# Mutating a nanobody against a bacterial KTSC domain

The target was a bacterial KTSC domain-containing protein, or possibly one domain of it.

Target sequence: MRRVPVESSVIRDVGYDAAKSVLEIGFRNGGVYRYHLVPARVHRELMAAESPGRYLNQEIKPRFPGQEVE

Its site combined an N-terminal loop with a helix, facing a 125-residue nanobody.

Starting nanobody: QVQLVESGGGSVQAGGSLRLSCAASGSTSSINVAGWFRQAPGKEREGVAALIDVVDIKYYANSVKGRFTVSLDNAKNTVYLQMNSLKPEDTALYYCAAGLTVSKNLLRPEKYDYWGQGTQVTVSA

The predicted pose of the binder on its target:
């Protein structure tokens, strides 16, 4: 999955597969996580967030199943 | 590298419209954000409009909201600025810019990696 770099102290890059509703997060200190059942609206809100890292912790991690993939 | 070439500038009376184009060439596959900036004589360069490609998010300066529209044609690697209801205060050299990183405050010029040479827009009273 192609990921796009973002300006964040925590997140390195973000990818989204709309067909599968899969959000992929690369972290700056390593690790790649995949979150499932993520609506396109949540991807858009993450990319527009004042703090993408805070949005991830508050709105994504508690709501969507995730797994490390790298 | 990426080259950006603006076109579509010119002279128009107040209330008129212009459409600016910014064609990108070179290593364009890594470009994720685009913006339009303007600079009037004796003033600092200011952000006018910006967009994030992958999520179709757009930003506008307050002075142009409702009058200007930024858009992207991915097939042509071209960004447009539709400028309606033009005012003399819109007179400036307009630049397009492209960047690699999605961030907040994309109306700030330091967020961008590549710049065009500019196209003049002159709006007469």
């Amino acid at each position: 999955m192609r990921r796009v770099p973002v300006e964040s102290s925590v997140i390195r890059d973000v990818g989204y597969d709309a067909a599968k509703s899969v959000l992929e997060i690369g972290f700056r200190n390593g690790g790649v996580y995949r979150y499932h059942l993520v609506p396109a609206r949540v991807h858009r809100e993450l990319m527009a967030a004042e703090s993408p890292g805070r949005y991830l912790n508050q709105e994504i991690k508690p709501r969507f199943p995730g797994q490390e993939v790298e | 590298q990426v080259q950006l070439v603006e076109s579509g500038g010119g002279s128009v009376q107040a209330g008129g419209s212009l459409r600016l184009s910014c064609a990108a060439s070179g290593s364009t596959s890594s470009i994720n954000v685009a913006g339009w900036f303007r600079q009037a004589p004796g003033k600092e360069r200011e952000g006018v409009a910006a967009l994030i490609d992958v999520v179709d998010i757009k930003y506008y300066a307050n002075s142009v909201k409702g009058r200007f529209t930024v858009s992207l044609d991915n097939a042509k690697n071209t960004v447009y600025l539709q400028m309606n209801s033009l005012k003399p205060e819109d007179t400036a050299l307009y630049y397009c810019a492209a960047g690699l990183t999605v961030s907040k405050n994309l109306l700030r010029p330091e967020k961008y990696d590549y710049w065009g040479q500019g196209t003049q827009v002159t709006v007469s009273a």

Numbered sequentially along each chain, the site comprised target R2 and V4 to E7 in that loop, H43, R44, M47 and A48 on the helix, and A49 and E50 just beyond. All structures and effects on binding here were computed, and none was measured. Every mutation was in the binder.

## Trial 1: I57V + S103A

Adding I57V + S103A was predicted to tighten binding. In CDR2, the shorter valine still lay against target R44 and A48. In CDR3, alanine met target E7 as serine had, suggesting the hydroxyl was dispensable. Binder K104 lost its packing against target E50 but kept the salt bridge. These contacts did not explain the gain, and both mutations were carried forward.

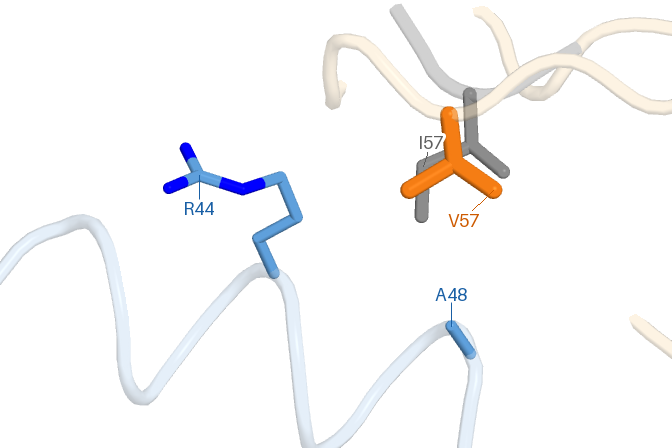
I57V beside target R44 and A48, with the old side chain gray, the new one orange and target residues blue. Only one of the repeated predictions is pictured each time, with dashes for its possible hydrogen bonds; the text follows the consensus of the predictions, so the two can differ.

## Trial 2: N32F + V54H + Y59V

The N32F + V54H + Y59V variant was expected to bind far more weakly than the best design so far. In CDR1, phenylalanine spread over target R2, V4 and P5 but gave up asparagine's hydrogen bond to R2. Binder H54 bonded to R2 instead, losing valine's contact with V4, while Y59V removed a faint touch on target A48. Swapping polar and nonpolar roles may have suited this loop poorly. All three were dropped.

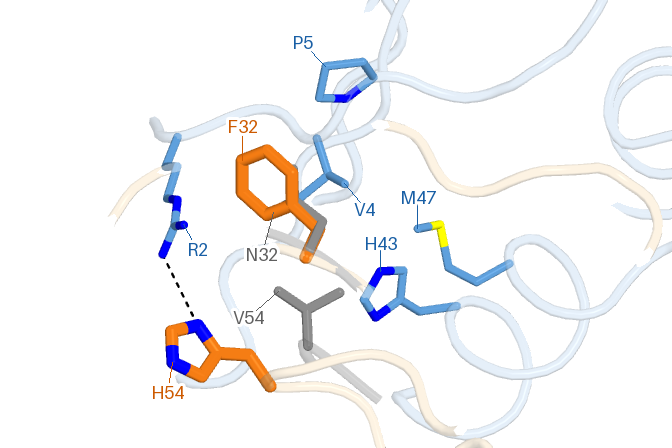
N32F and V54H with target R2, V4, P5, H43 and M47.

## Trial 3: S29R + V57I + V102F

S29R + V57I + V102F was a large predicted regression and was discarded. Binder S29 had formed a backbone hydrogen bond with target R2. Binder V102 had paired its main chain with target P5 and E7, resting its side chain on V6 and M47. The mutant could not be placed reliably. Since V57I merely restored the starting residue, the bulkier residues at 29 and 102 were the likelier causes.

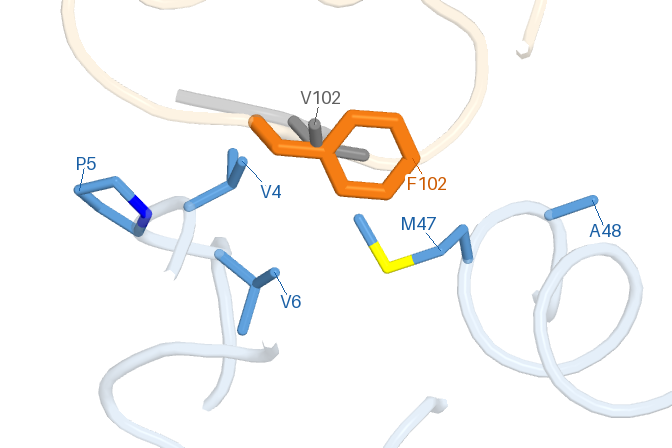
V102F with target V4, P5, V6, M47 and A48.

## Trial 4: K104R + D113N

With K104R + D113N applied, predicted binding was about the same. Arginine lay against target E50, where lysine had made a salt bridge, so one contact may have compensated for the other. Binder position 113 made no lasting contact either way. Neither mutation was kept.

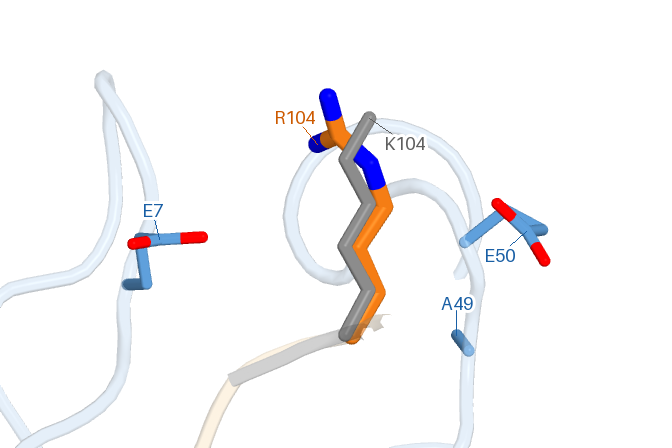
K104R with target E7, A49 and E50.

## Trial 5: S29L + L100W + V102I

Once S29L + L100W + V102I was made, the modelled grip was far looser. Binder position 29 lost its bond to target R2. Tryptophan settled on target P5, which leucine had only grazed, and binder T101 lost its contact there. Isoleucine kept valine's interactions and also reached target V4. The extra bulk may have crowded CDR3, though no mutation was tested alone, and the set was dropped.

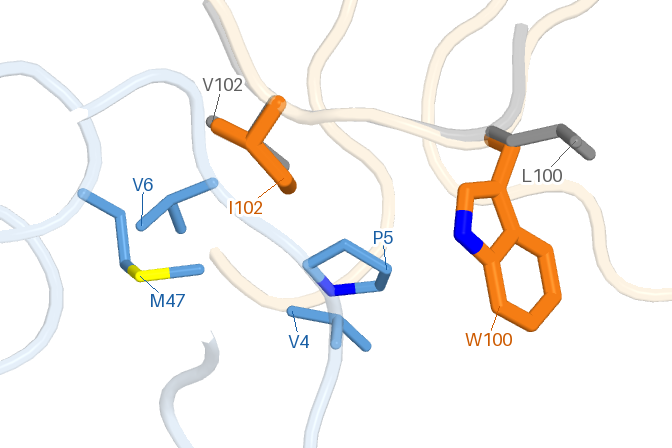
V102I and L100W with target V4, P5, V6 and M47.

## Trial 6: N32F + V55P + T101S

In the computed complex, N32F + V55P + T101S bound far less favorably, found no convincing placement and was set aside. Binder N32 had engaged target R2 and V4, binder V55 had covered the helix at H43, R44 and M47, and binder T101 had lain along P5 to E7. Proline constrains the backbone and serine lacks threonine's methyl, so several patches may have suffered together.

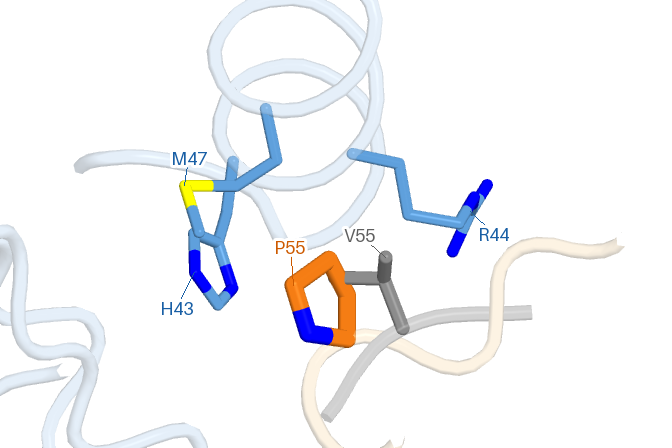
V55P with target H43, R44 and M47.

## Trial 7: S29D + I52V + V102T

Adding S29D + I52V + V102T was predicted to weaken binding greatly, leaving the geometry uncertain. Binder S29 had bonded to target R2, whereas binder I52 had only brushed M47. Threonine resembles valine in shape but would bring a hydroxyl against nonpolar target V6 and M47, one plausible cost. None was retained.

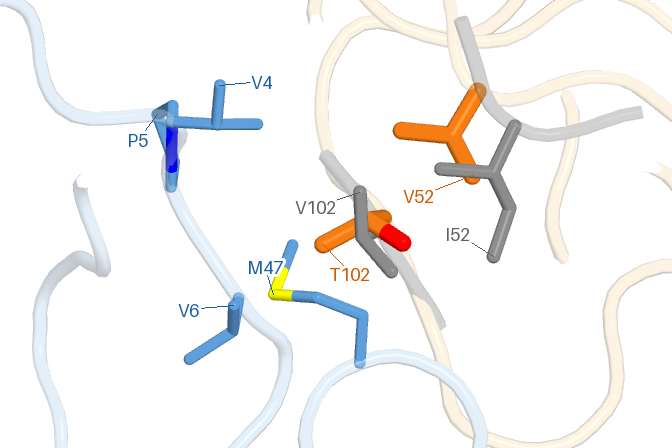
V102T and I52V with target V4, P5, V6 and M47.

## Trial 8: V102Y

V102Y was expected to bind far more weakly than the best design so far. This mutation alone left no dependable model of the complex. The aromatic ring probably could not fit against target V6 and M47 while the main chain stayed paired with P5 and E7. Valine stayed.

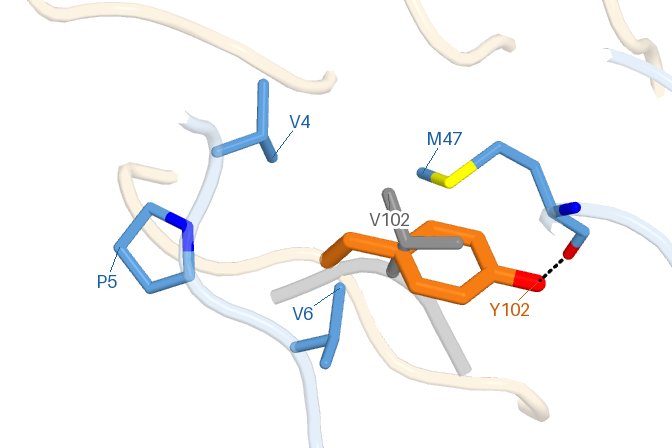
V102Y with target V4, P5, V6 and M47.

## Trial 9: D56N

D56N was a predicted improvement and joined the best design so far. The CDR2 aspartate had only skimmed target R44, and asparagine made no persistent contact. The mutation removed a negative charge with little change in size, but the contacts did not show why that helped.

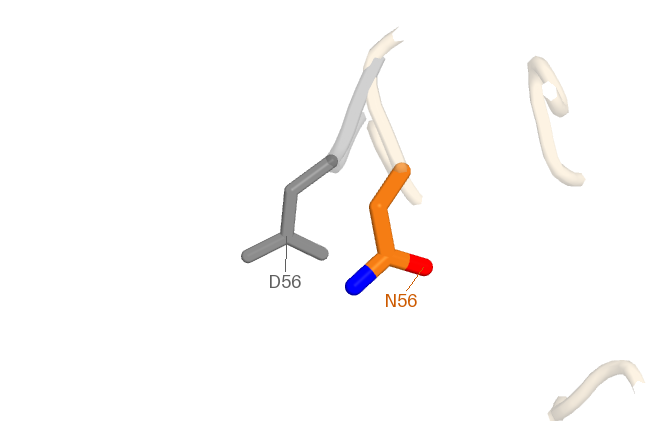
D56N, with no target residue near enough to be drawn.

## Trial 10: L100Q + T101A

With L100Q + T101A applied, predicted binding fell sharply and the binder shifted. Glutamine only grazed target V4 and P5, much as leucine had grazed P5. Alanine kept target P5 but lost threonine's contacts with V6 and E7, suggesting it was too small to span the loop. Both were discarded.

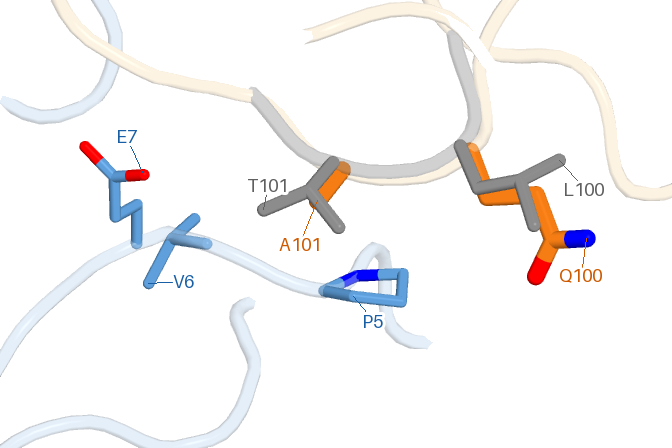
T101A and L100Q with target P5, V6 and E7.

## Trial 11: N32S + L100M

Once N32S + L100M was made, the modelled grip was far looser, and the pair was dropped. Binder N32 had rested on target V4, with binder L100 at the edge of P5. Serine may have been too short to reach V4, but without a reliable structure the cause remained open.

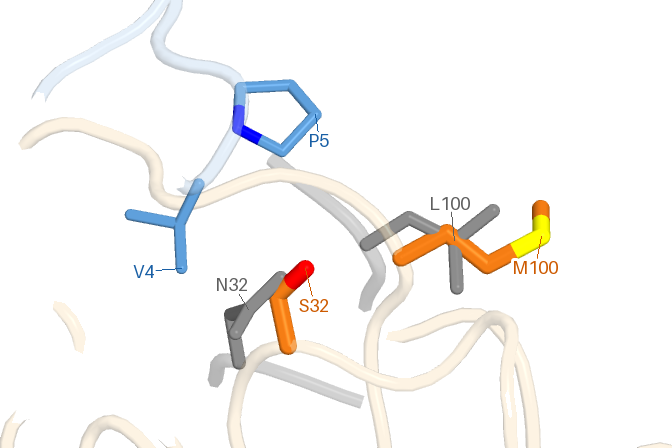
N32S and L100M with target V4 and P5.

## Trial 12: D53I + K104R + N105G

In the computed complex, D53I + K104R + N105G bound more favorably, and all three were carried forward. Arginine gave up lysine's salt bridge to target E50 but lay along both A49 and E50. Binder positions 53 and 105 had no stable contact before or after. K104R had brought no gain alongside D113N, so removing the charge at 53 or freeing the backbone with glycine may have contributed.

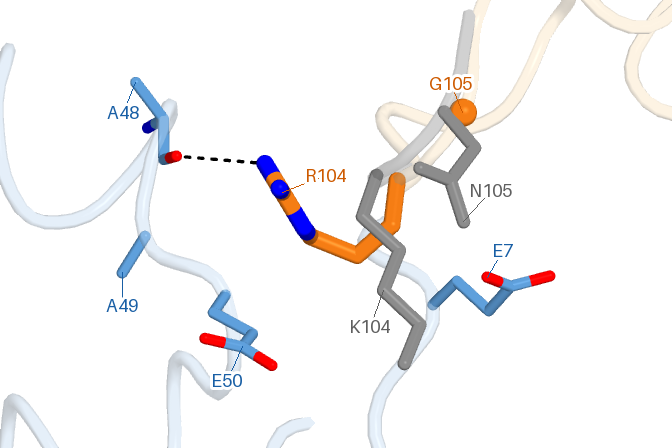
K104R and N105G with target E7, A48, A49 and E50.

## Trial 13: N32V + A103Y + R104H

Adding N32V + A103Y + R104H was predicted to weaken binding. Valine still met target V4 and tyrosine still met E7, but histidine, shorter than arginine and mostly neutral, held E50 without A49. That loss may have outweighed new contacts from binder V54 to target V4 and binder V102 to target V6. The set was not kept.

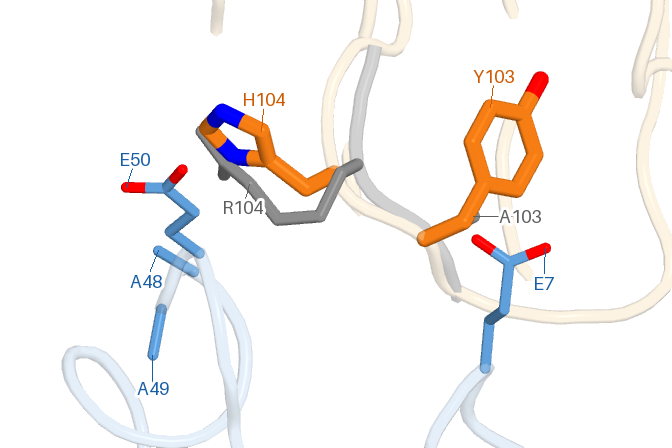
R104H and A103Y with target E7, A48, A49 and E50.

## Trial 14: V102P

V102P was expected to bind far more weakly and was rejected. The main-chain hydrogen bonds to target P5 and E7 disappeared, as did the M47 contact, leaving proline against V4. Proline has no amide hydrogen to donate, which probably broke the pairing. Binder T101 also lost target P5.

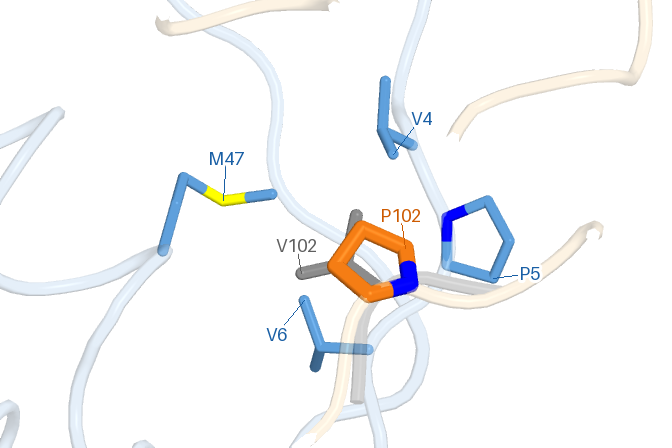
V102P with target V4, P5, V6 and M47.

## Trial 15: N56D + V57P + D113N

N56D + V57P + D113N was a large predicted regression and was discarded. Proline lost valine's contact with target R44, and binder V54 left target H43, suggesting a distorted CDR2. Binder positions 56 and 113 still made no sustained contact, although N56D reversed an earlier gain and probably added to the cost.

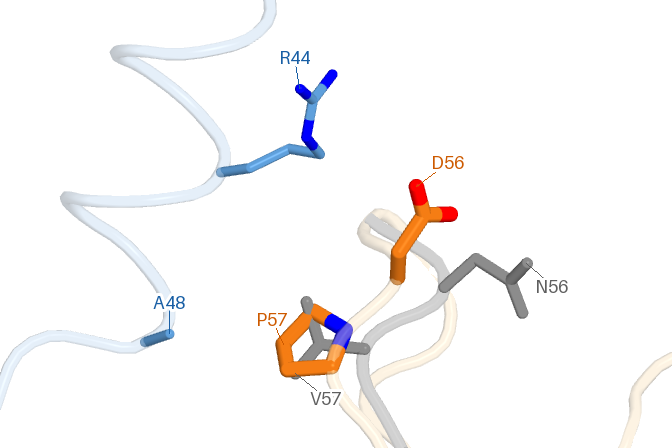
V57P and N56D with target R44 and A48.

## Trial 16: V55W

With V55W applied, predicted binding was greatly reduced. Tryptophan kept target H43 and M47, lost R44, and reached V4, V14, G15 and Y16. Meanwhile binder V54 moved from target H43 to V4, and binder T101 lost target P5. The large ring apparently gained its reach by displacing neighboring contacts, and valine was retained.

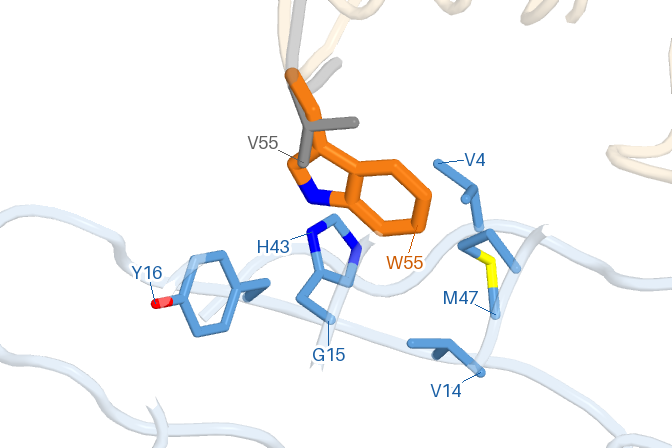
V55W, with the old binder laid onto the new pose, beside target V4, V14, G15, Y16, H43 and M47.

## The final design and what the target wants

The overall best came from trial 12. It carried D53I + D56N + I57V + S103A + K104R + N105G and was predicted to bind far better than the start, with a confidently modelled interface.

Final sequence: QVQLVESGGGSVQAGGSLRLSCAASGSTSSINVAGWFRQAPGKEREGVAALIIVVNVKYYANSVKGRFTVSLDNAKNTVYLQMNSLKPEDTALYYCAAGLTVARGLLRPEKYDYWGQGTQVTVSA

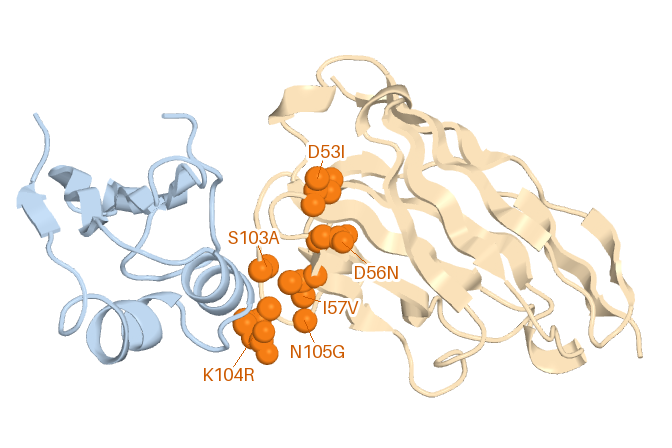
The final complex, with the target pale blue, the binder pale orange and side chains that differ from the start as orange spheres.

The predictions favored a CDR3 running along the target's N-terminal loop. Binder position 102 preferred valine, with its main chain bonded to target P5 and E7 and its small nonpolar side chain against M47. Around it, binder T101 spanned P5 to E7, A103 touched E7, K111 formed a salt bridge with E7, and a long basic residue at 104 faced E50.

On the helix, the predictions favored compact valines at binder 54, 55 and 57, covering target H43, R44 and M47. In CDR1, the small polar S29 and N32 met target R2 and V4, though neither was mutated alone.

The predicted gains came with changes around this core, including the removal of CDR2 aspartates. The clearest things to avoid were tyrosine or proline at 102 and tryptophan at 55. Combined mutations also argued against other replacements at 102, proline in CDR2 and a smaller residue at 101.